User: A methionine on a helix, with a proline on one side and a leucine on the other, marks this site on a pyridoxamine 5'-phosphate oxidase N-terminal domain-containing protein from Eubacteriales. My binder is an antibody Fv.

Target: MNKAYEFLKGCGTFFYSTVDGDKPRVRPFGFLMMFEDKLYFGMGKQKESFKQTVANPNVELCALNKDNAWIRVRGTAVLDDRQEVMDAVFETSPMLKNIYNEKTGNVLGNFYLKDGYAEIADMRGNFESFTF

Starting design: VH: QITLKESGPTLVKPTQTLTLTCSFSGFGVSIADADIGWIRQPPGKALEWLALIFANDLKLHTTSLKTRLTISKDTSKNQVVLTMTNMDPVDTATYYCARLSHGKHEFGLFYDIWGQGTTVTVSS VL: ELVLTQPPSVSAAPGQKVTISCSGSSSILLIGYVSWYQQLPGTAPKLLIYDDDERASGIPDRFSGSKSGTSATLGITGLQTGDEADYYCGTFDLRQETYVFGGGTELTVL

Predicted structure:
């Protein structure tokens, strides 16, 4: 069980931070998967977020849950183009197969987070941190 | 030019099963390549999305009616079929089929071609 | 659960501008893209706007769409009596894997 995954999954939407040269960039994401005990996420290879992640793999995910607690998850994004990862993505979310295919022209790039570190906090002074 | 037309009974009795057909027509067009959804509208009320079948046969259903809905394609007849079991007077509505299209963006999905609708009354 | 919220009605005089809002949660509108549909009395819905701000084929440029955060807006300028209709926003809900429509907005041109 990955506590960071469960927290992020429960939030639904999370914000994905990248570096563009020396500037921060952030945008919402909605897909996560545990596979081979690693936290996977993905984006279209045509997107600026993909280019930024490849250029600088130091990334952070952030989300707020319904109880106003938040998580910040960071680490090194590792591109994983193996077919078995793509198969697992489409088994986890069959809908993505209708988004990323030859008909649409969209190509999905999948990353896992290496050397993960997470913090969970709220406004009442509760705090927890862990690695994964 | 692509057109969609709904057909089926206009009157059903409570507990009966409703079967609606969406006919897809146009020169050089096959329903095998189309994504088709069903939407209903009770009299004087809002649109309610029901179900969708993709070209690759993936099927999605509105959560509240999932156990009552079956959607399928008959590619030999160029049709999509919706079946709804255990009809009730509250299911009285106009039923539309529509083609789902994909825009420039991931998850930019929308219905660009609609049938004229068929009105179904559920009454004893 | 509120998915997409629209005002039930709006009105304006011929020649005026009107806007119709569509609000939703972050999981719906931050990831997804909004479409707008016009339903003239007694007719099937017709696509006006897709991808938040792209006009469908044949739709005049007095119809426009935009989205900011968790709110989308349909704008109609130069109102005509023929614009009296119900207007629906719609989007694909990736989390629930369902398509959703707003409750609709009745436009009256007075």
């Amino acid at each position: 069980m990955n506590k960071a995954y469960e927290f992020l999954k429960g939030c639904g939407t999370f914000f994905y931070s990248t570096v563009d040269g020396d500037k921060p960039r952030v945008r919402p994401f909605g897909f996560l998967m545990m596979f081979e005990d690693k936290l996977y996420f993905g984006m279209g290879k045509q997107k600026e977020s993909f280019k930024q992640t490849v250029a600088n793999p130091n990334v952070e995910l952030c989300a707020l849950n319904k109880d106003n607690a938040w998580i910040r998850v960071r680490g090194t994004a590792v591109l994983d183009d193996r077919q078995e990862v793509m198969d697992a993505v489409f088994e986890t979310s069959p809908m993505l197969k209708n988004i990323y295919n030859e008909k649409t022209g969209n190509v999905l790039g999948n990353f896992y987070l290496k050397d993960g570190y997470a913090e969970i906090a709220d406004m009442r002074g509760n705090f927890e941190s862990f690695t994964f | 030019q692509i057109t969609l037309k709904e057909s089926g009974p206009t009157l059903v009795k409570p507990t009966q099963t409703l079967t609606l057909t969406c006919s897809f027509s146009g020169f050089g067009v096959s329903i095998a390549d189309a994504d088709i959804g069903w939407i209903r509208q009770p009299p004087g009320k809002a649109l309610e999305w029901l179900a969708l079948i993709f070209a690759n046969d993936l099927k999605l259903h509105t959560t509240s009616l999932k156990t009552r809905l079956t959607i399928s394609k008959d590619t030999s007849k160029n049709q999509v079929v919706l079946t709804m079991t255990n009809m009730d007077p509250v299911d009285t509505a106009t039923y539309y089929c529509a083609r789902l299209s994909h825009g420039k963006h991931e998850f930019g999905l929308f219905y660009d071609i609609w049938g004229q609708g068929t009105t179904v009354t559920v009454s004893s | 659960e509120l998915v997409l919220t629209q005002p039930p009605s709006v009105s304006a005089a011929p020649g005026q501008k009107v806007t119709i809002s569509c609000s939703g949660s972050s999981s719906i509108l931050l990831i997804g893209y909004v479409s707008w549909y016009q339903q003239l009395p007694g007719t099937a819905p017709k696509l006006l706007i897709y991808d938040d701000d792209e006009r469908a084929s044949g739709i005049p440029d007095r119809f426009s769409g935009s989205k900011s955060g968790t709110s989308a807006t349909l704008g109609i300028t130069g109102l005509q009596t023929g614009d009296e209709a119900d207007y629906y926003c719609g989007t694909f809900d990736l989390r629930q894997e369902t398509y959703v429509f707003g409750g609709g907005t009745e436009l009256t041109v007075l």

How do they meet?

Advisor: All structures and binding effects here are computed, and none is measured. Binder residues carry HC or LC for heavy or light chain, unprefixed residues are the target's, and numbering is sequential along each chain.

That methionine, M95, lies against HC F54, HC L58, LC F92 and LC E97. The third HC loop reaches K47, L96, I99 and Y100, while the first LC loop covers T13, F15 and P28. Each step modifies the parent, the best design so far.

User: What happens with HC D35F, HC L60F, HC E106H and LC S26Q together?

Advisor: In the parent, HC D35 forms a salt bridge with K103. HC E106 forms another with K47, lies against I99 and hydrogen-bonds to Y100. HC L60 grazes M95, and LC S26 grazes T13. Computed binding goes down sharply, so the parent stays. No reliable pose emerges. Losing both salt bridges may matter, but no substitution can be singled out.

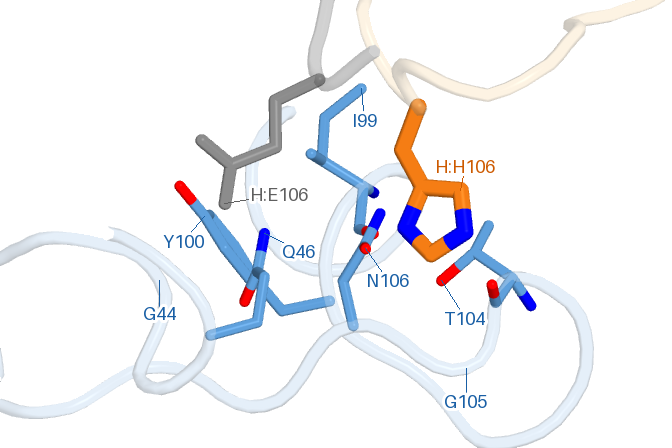
HC E106H overlaid on the parent's pose near Q46, I99 and Y100, with the old side chain gray, the new one orange and target residues blue. Throughout, dashed lines are the polar contacts of just the one model drawn; the text goes by what most predictions agree on, which may be fewer bonds.

User: And HC L58I?

Advisor: The leucine rests on P94 and M95. Isoleucine is disfavored by the calculation and dropped. Its placement is uncertain, though branching nearer the backbone may fit this surface poorly.

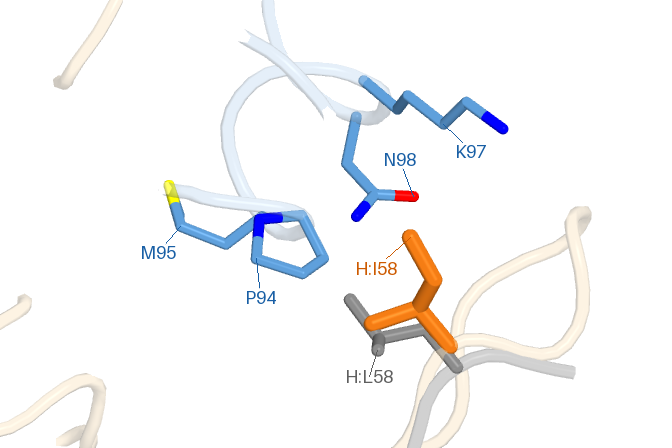
HC L58I beside P94 and M95.

User: What about LC L30M?

Advisor: LC L30 sits against F15 and P28. The substitution is predicted to be neutral, and leucine stays. Methionine only brushes those residues, perhaps offering enough hydrophobic surface to break even.

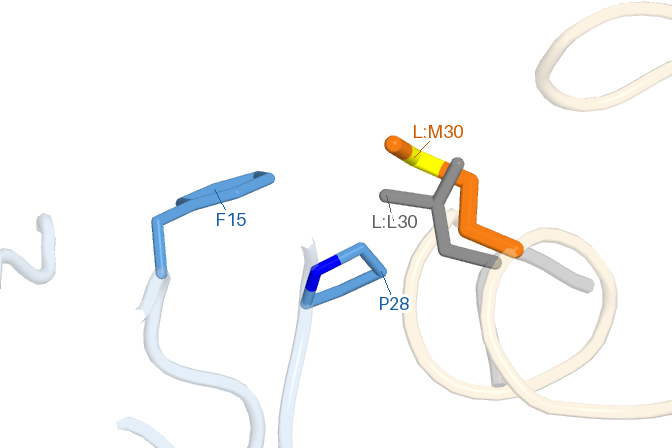
LC L30M with F15 and P28.

User: How does LC F92K fare?

Advisor: The phenylalanine contacts M95. This variant is expected to be a much weaker binder and is set aside. It has no dependable pose, but burying a charge against methionine is probably costly.

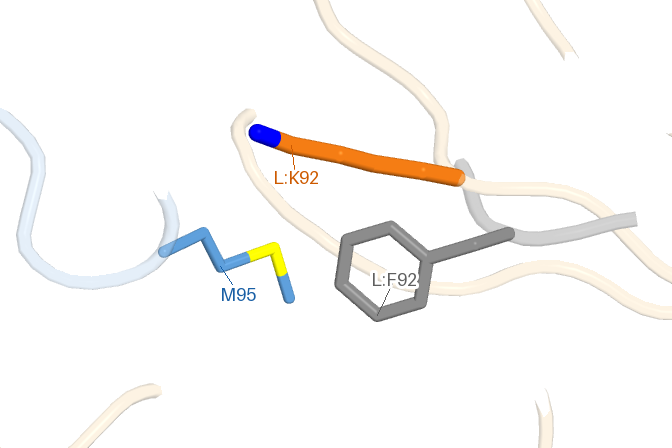
LC F92K next to M95.

User: What does HC F54W do?

Advisor: HC F54, in the second HC loop, lies against M95 and N98. Computed binding goes up, making this the parent. Tryptophan rests on N98, and HC F107 gains contact with M95. The broader ring may cover the helix better.

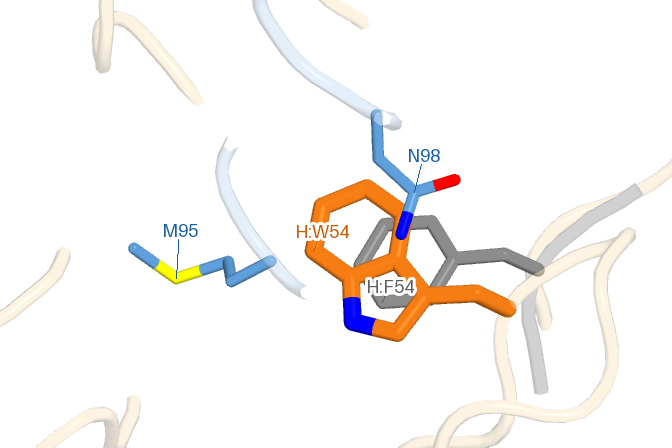
HC F54W near M95 and N98.

User: And HC E106R?

Advisor: The glutamate pairs with K47, contacts I99, and hydrogen-bonds to Y100 and the G44 backbone. The calculation strongly disfavors arginine, so glutamate remains. The complex cannot be placed confidently, but a positive charge facing K47 plausibly turns attraction into repulsion.

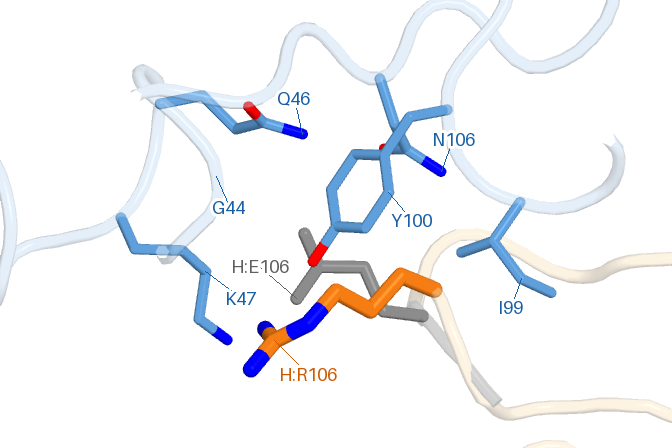
HC E106R among G44, K47, I99 and Y100.

User: What about HC L60H?

Advisor: HC L60 has no persistent target contact in this parent. Histidine is predicted to be beneficial and is carried forward. It only skims M95, so the contacts do little to explain the gain.

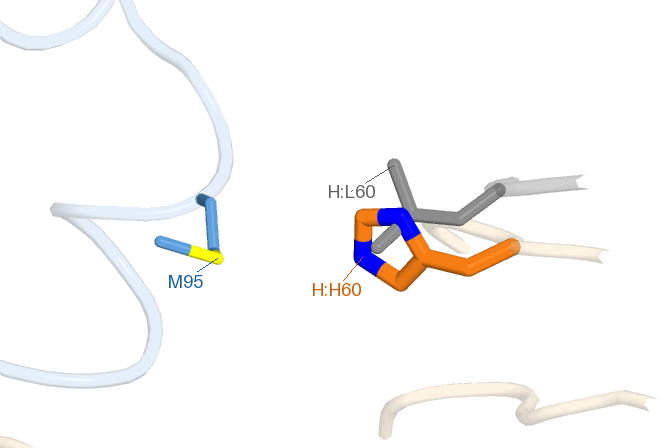
HC L60H near M95.

User: Suppose a step combines HC G28S, HC W54F, HC Y111F and LC R95T?

Advisor: HC W54 now touches M95 and N98, LC R95 grazes C11 and G12, and the other two lack lasting contacts. The combination is predicted to be highly deleterious and is discarded. No trustworthy pose results. Undoing the tryptophan probably contributes, given the earlier comparison, but its share is unknown.

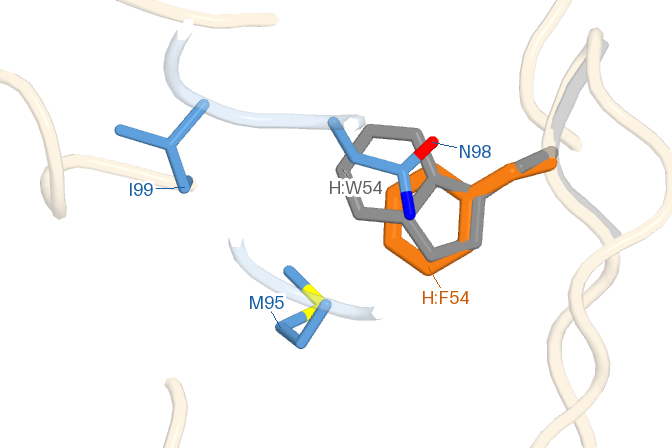
HC W54F with M95, N98 and I99.

User: What happens with LC F92V?

Advisor: The ring still lies on M95. Valine is favored by the calculation and joins the parent. It keeps that contact, while LC I31 gains F29, LC E97 gains S93 and P94, and HC L58 loses M95. A smaller side chain that, unlike lysine, stays nonpolar may let the LC settle closer.

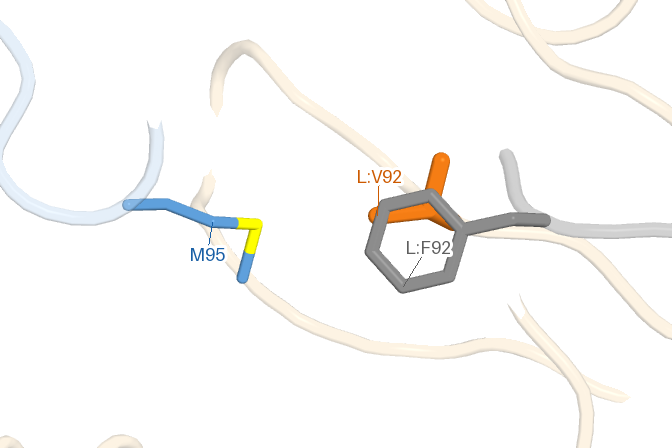
LC F92V beside M95.

User: And HC W54K?

Advisor: Tryptophan covers M95 and N98. With lysine, computed binding goes down steeply, and the parent stands. The pose is unresolved, but a flexible, charged chain seems a poor replacement for a flat ring.

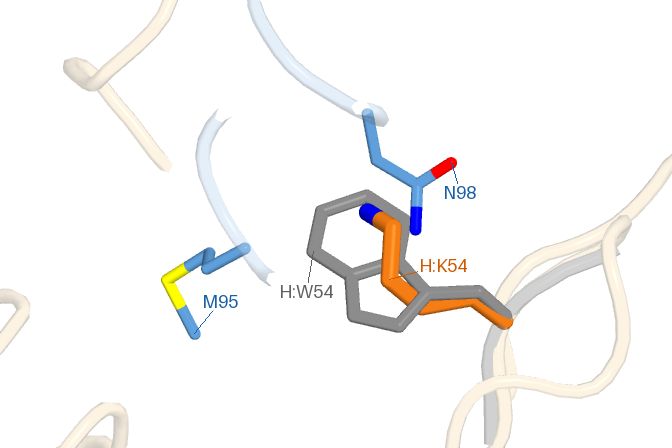
HC W54K overlaid on the parent's pose by M95 and N98.

User: How about LC L94F?

Advisor: This leucine in the third LC loop lightly touches M95 and I99. Computed binding is about level, so the substitution is not kept. Phenylalanine reaches G30 and HC L109 gains I99, while HC F107 loses I99 and HC E106 loses N106. These shifts may cancel.

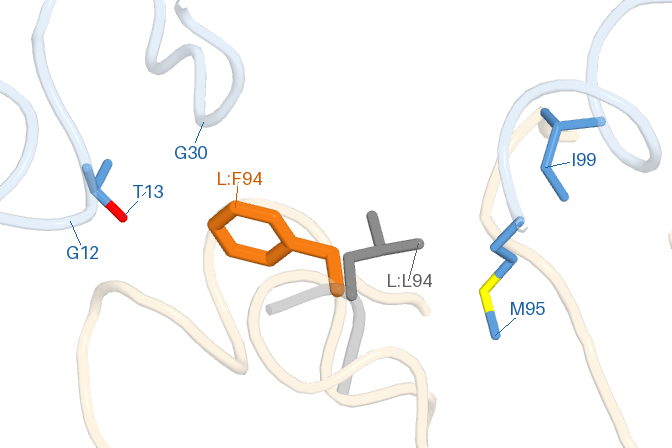
LC L94F with G30, M95 and I99.

User: What does LC L30V do?

Advisor: Here the leucine leans on P28. The variant is expected to be a weaker binder, and leucine is retained. Valine also meets P28, so the contacts leave the loss unexplained. Since methionine is tolerated, valine's shorter reach or earlier branching may be responsible.

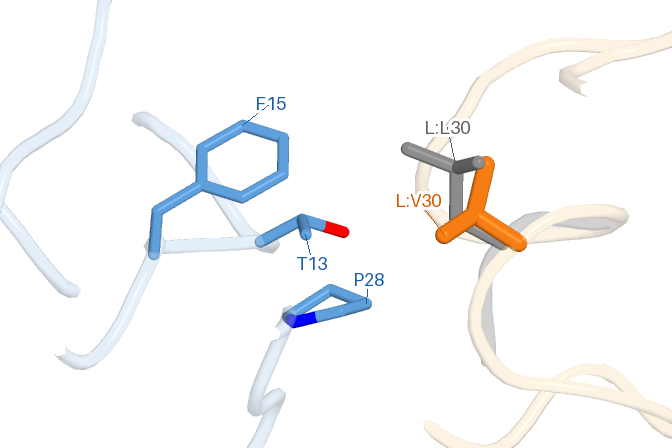
LC L30V near T13, F15 and P28.

User: What about HC N56D, HC H60F, LC I28Q and LC Y99W together?

Advisor: HC N56 hydrogen-bonds to N98, HC H60 now rests on M95, and neither LC residue touches the target steadily. The calculation favors this set, which becomes the parent. HC D56 and HC F60 preserve those contacts, LC Q28 brushes T13, and LC W99 remains without a steady partner.

Elsewhere, LC S27 gains packing and a hydrogen bond with T13, and HC L109 meets I99, while HC W54 loses M95 and HC E106 loses N106. The added hold on T13 may help, but no single substitution can take the credit.

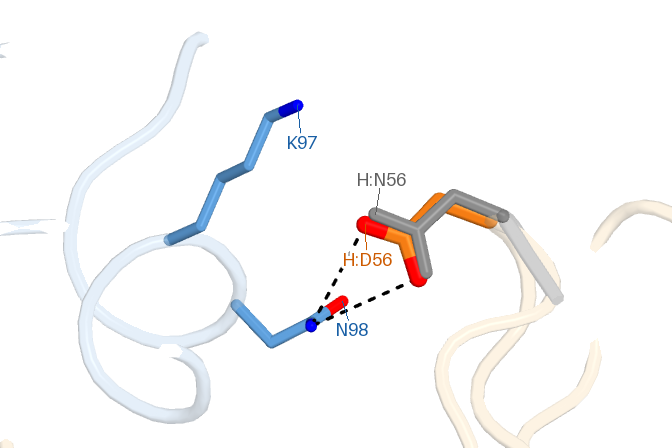
HC N56D beside K97 and N98.

User: And HC D35N?

Advisor: By now the aspartate only grazes K103. Removing its charge is predicted to be neutral, leaving the parent unchanged. Asparagine makes no stable contact, and HC W54 regains M95. The starting salt bridge appears dispensable in this parent.

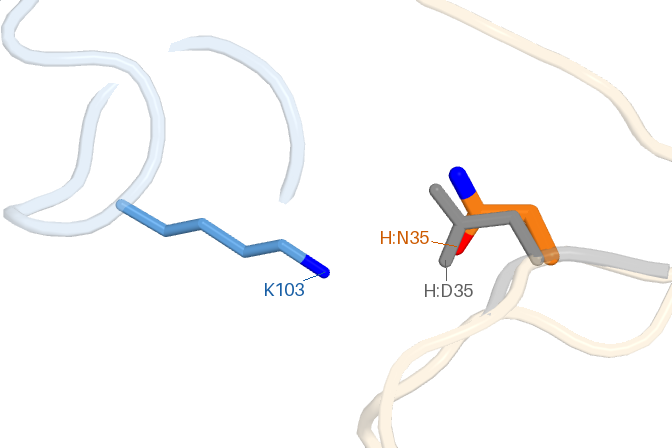
HC D35N near K103.

User: How does HC W54L compare?

Advisor: The parent's tryptophan lies on N98. Leucine is predicted to be deleterious and is not adopted. It still touches N98, but HC D56 loses its hydrogen bond there while HC D35 gains one. HC L58 shifts from P94 to K97, HC F60 picks up P94, and LC V92 loses M95. A large ring may hold these neighbors in a better arrangement.

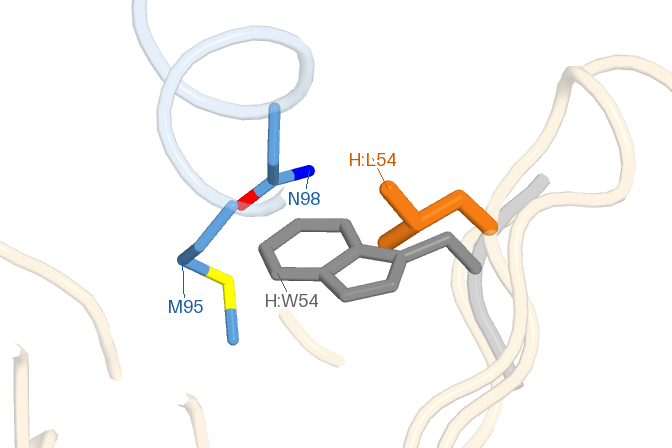
HC W54L with M95 and N98.

User: What about HC F107V?

Advisor: This phenylalanine spans M95, L96 and I99. The variant is expected to be a far weaker binder, so the ring stays. Valine reaches only I99, which HC L109 no longer touches. New contacts from HC W54 to N98, HC F60 to P94 and HC E106 to N106 apparently cannot replace the lost hydrophobic coverage.

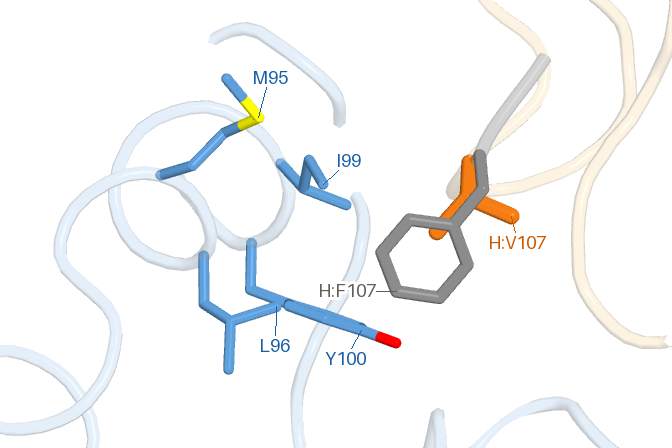
HC F107V among M95, L96, I99 and Y100.

User: Which design comes out best overall?

Advisor: The current parent, carrying HC F54W, HC N56D, HC L60F, LC I28Q, LC F92V and LC Y99W. It is expected to be a much stronger binder than the start, and its interface is modelled with confidence.

Final design: VH: QITLKESGPTLVKPTQTLTLTCSFSGFGVSIADADIGWIRQPPGKALEWLALIWADDLKFHTTSLKTRLTISKDTSKNQVVLTMTNMDPVDTATYYCARLSHGKHEFGLFYDIWGQGTTVTVSS VL: ELVLTQPPSVSAAPGQKVTISCSGSSSQLLIGYVSWYQQLPGTAPKLLIYDDDERASGIPDRFSGSKSGTSATLGITGLQTGDEADYYCGTVDLRQETWVFGGGTELTVL

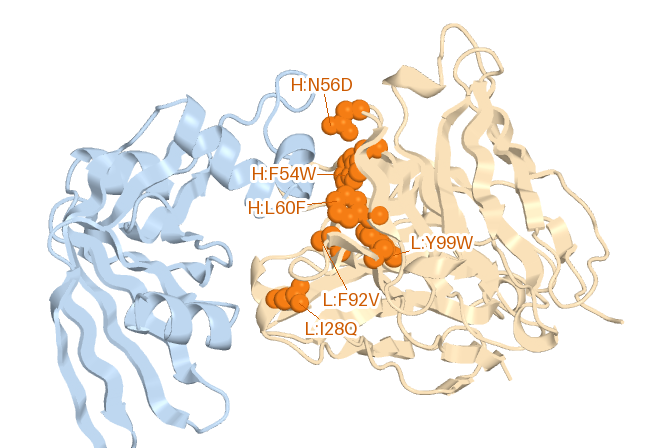
The whole final complex, with the target pale blue, the binder pale orange and side chains that differ from the start as orange spheres.

User: So what does this target want from a binder?

Advisor: The predictions favor hydrophobic cover for the helix from P94 to I99: phenylalanine at HC 107, tryptophan at HC 54, leucine at HC 58 and a compact valine at LC 92. Beside the helix, they favor glutamate at HC 106, facing Q46, K47 and Y100, and leucine or methionine at LC 30, over F15 and P28. The best design also places HC F60 on M95 and hydrogen-bonds to N98 and T13, though these features are not tested separately.

The calculations argue against positive charge at HC 54, HC 106 or LC 92, smaller side chains at HC 54 or HC 107, and branching close to the backbone at HC 58 or LC 30.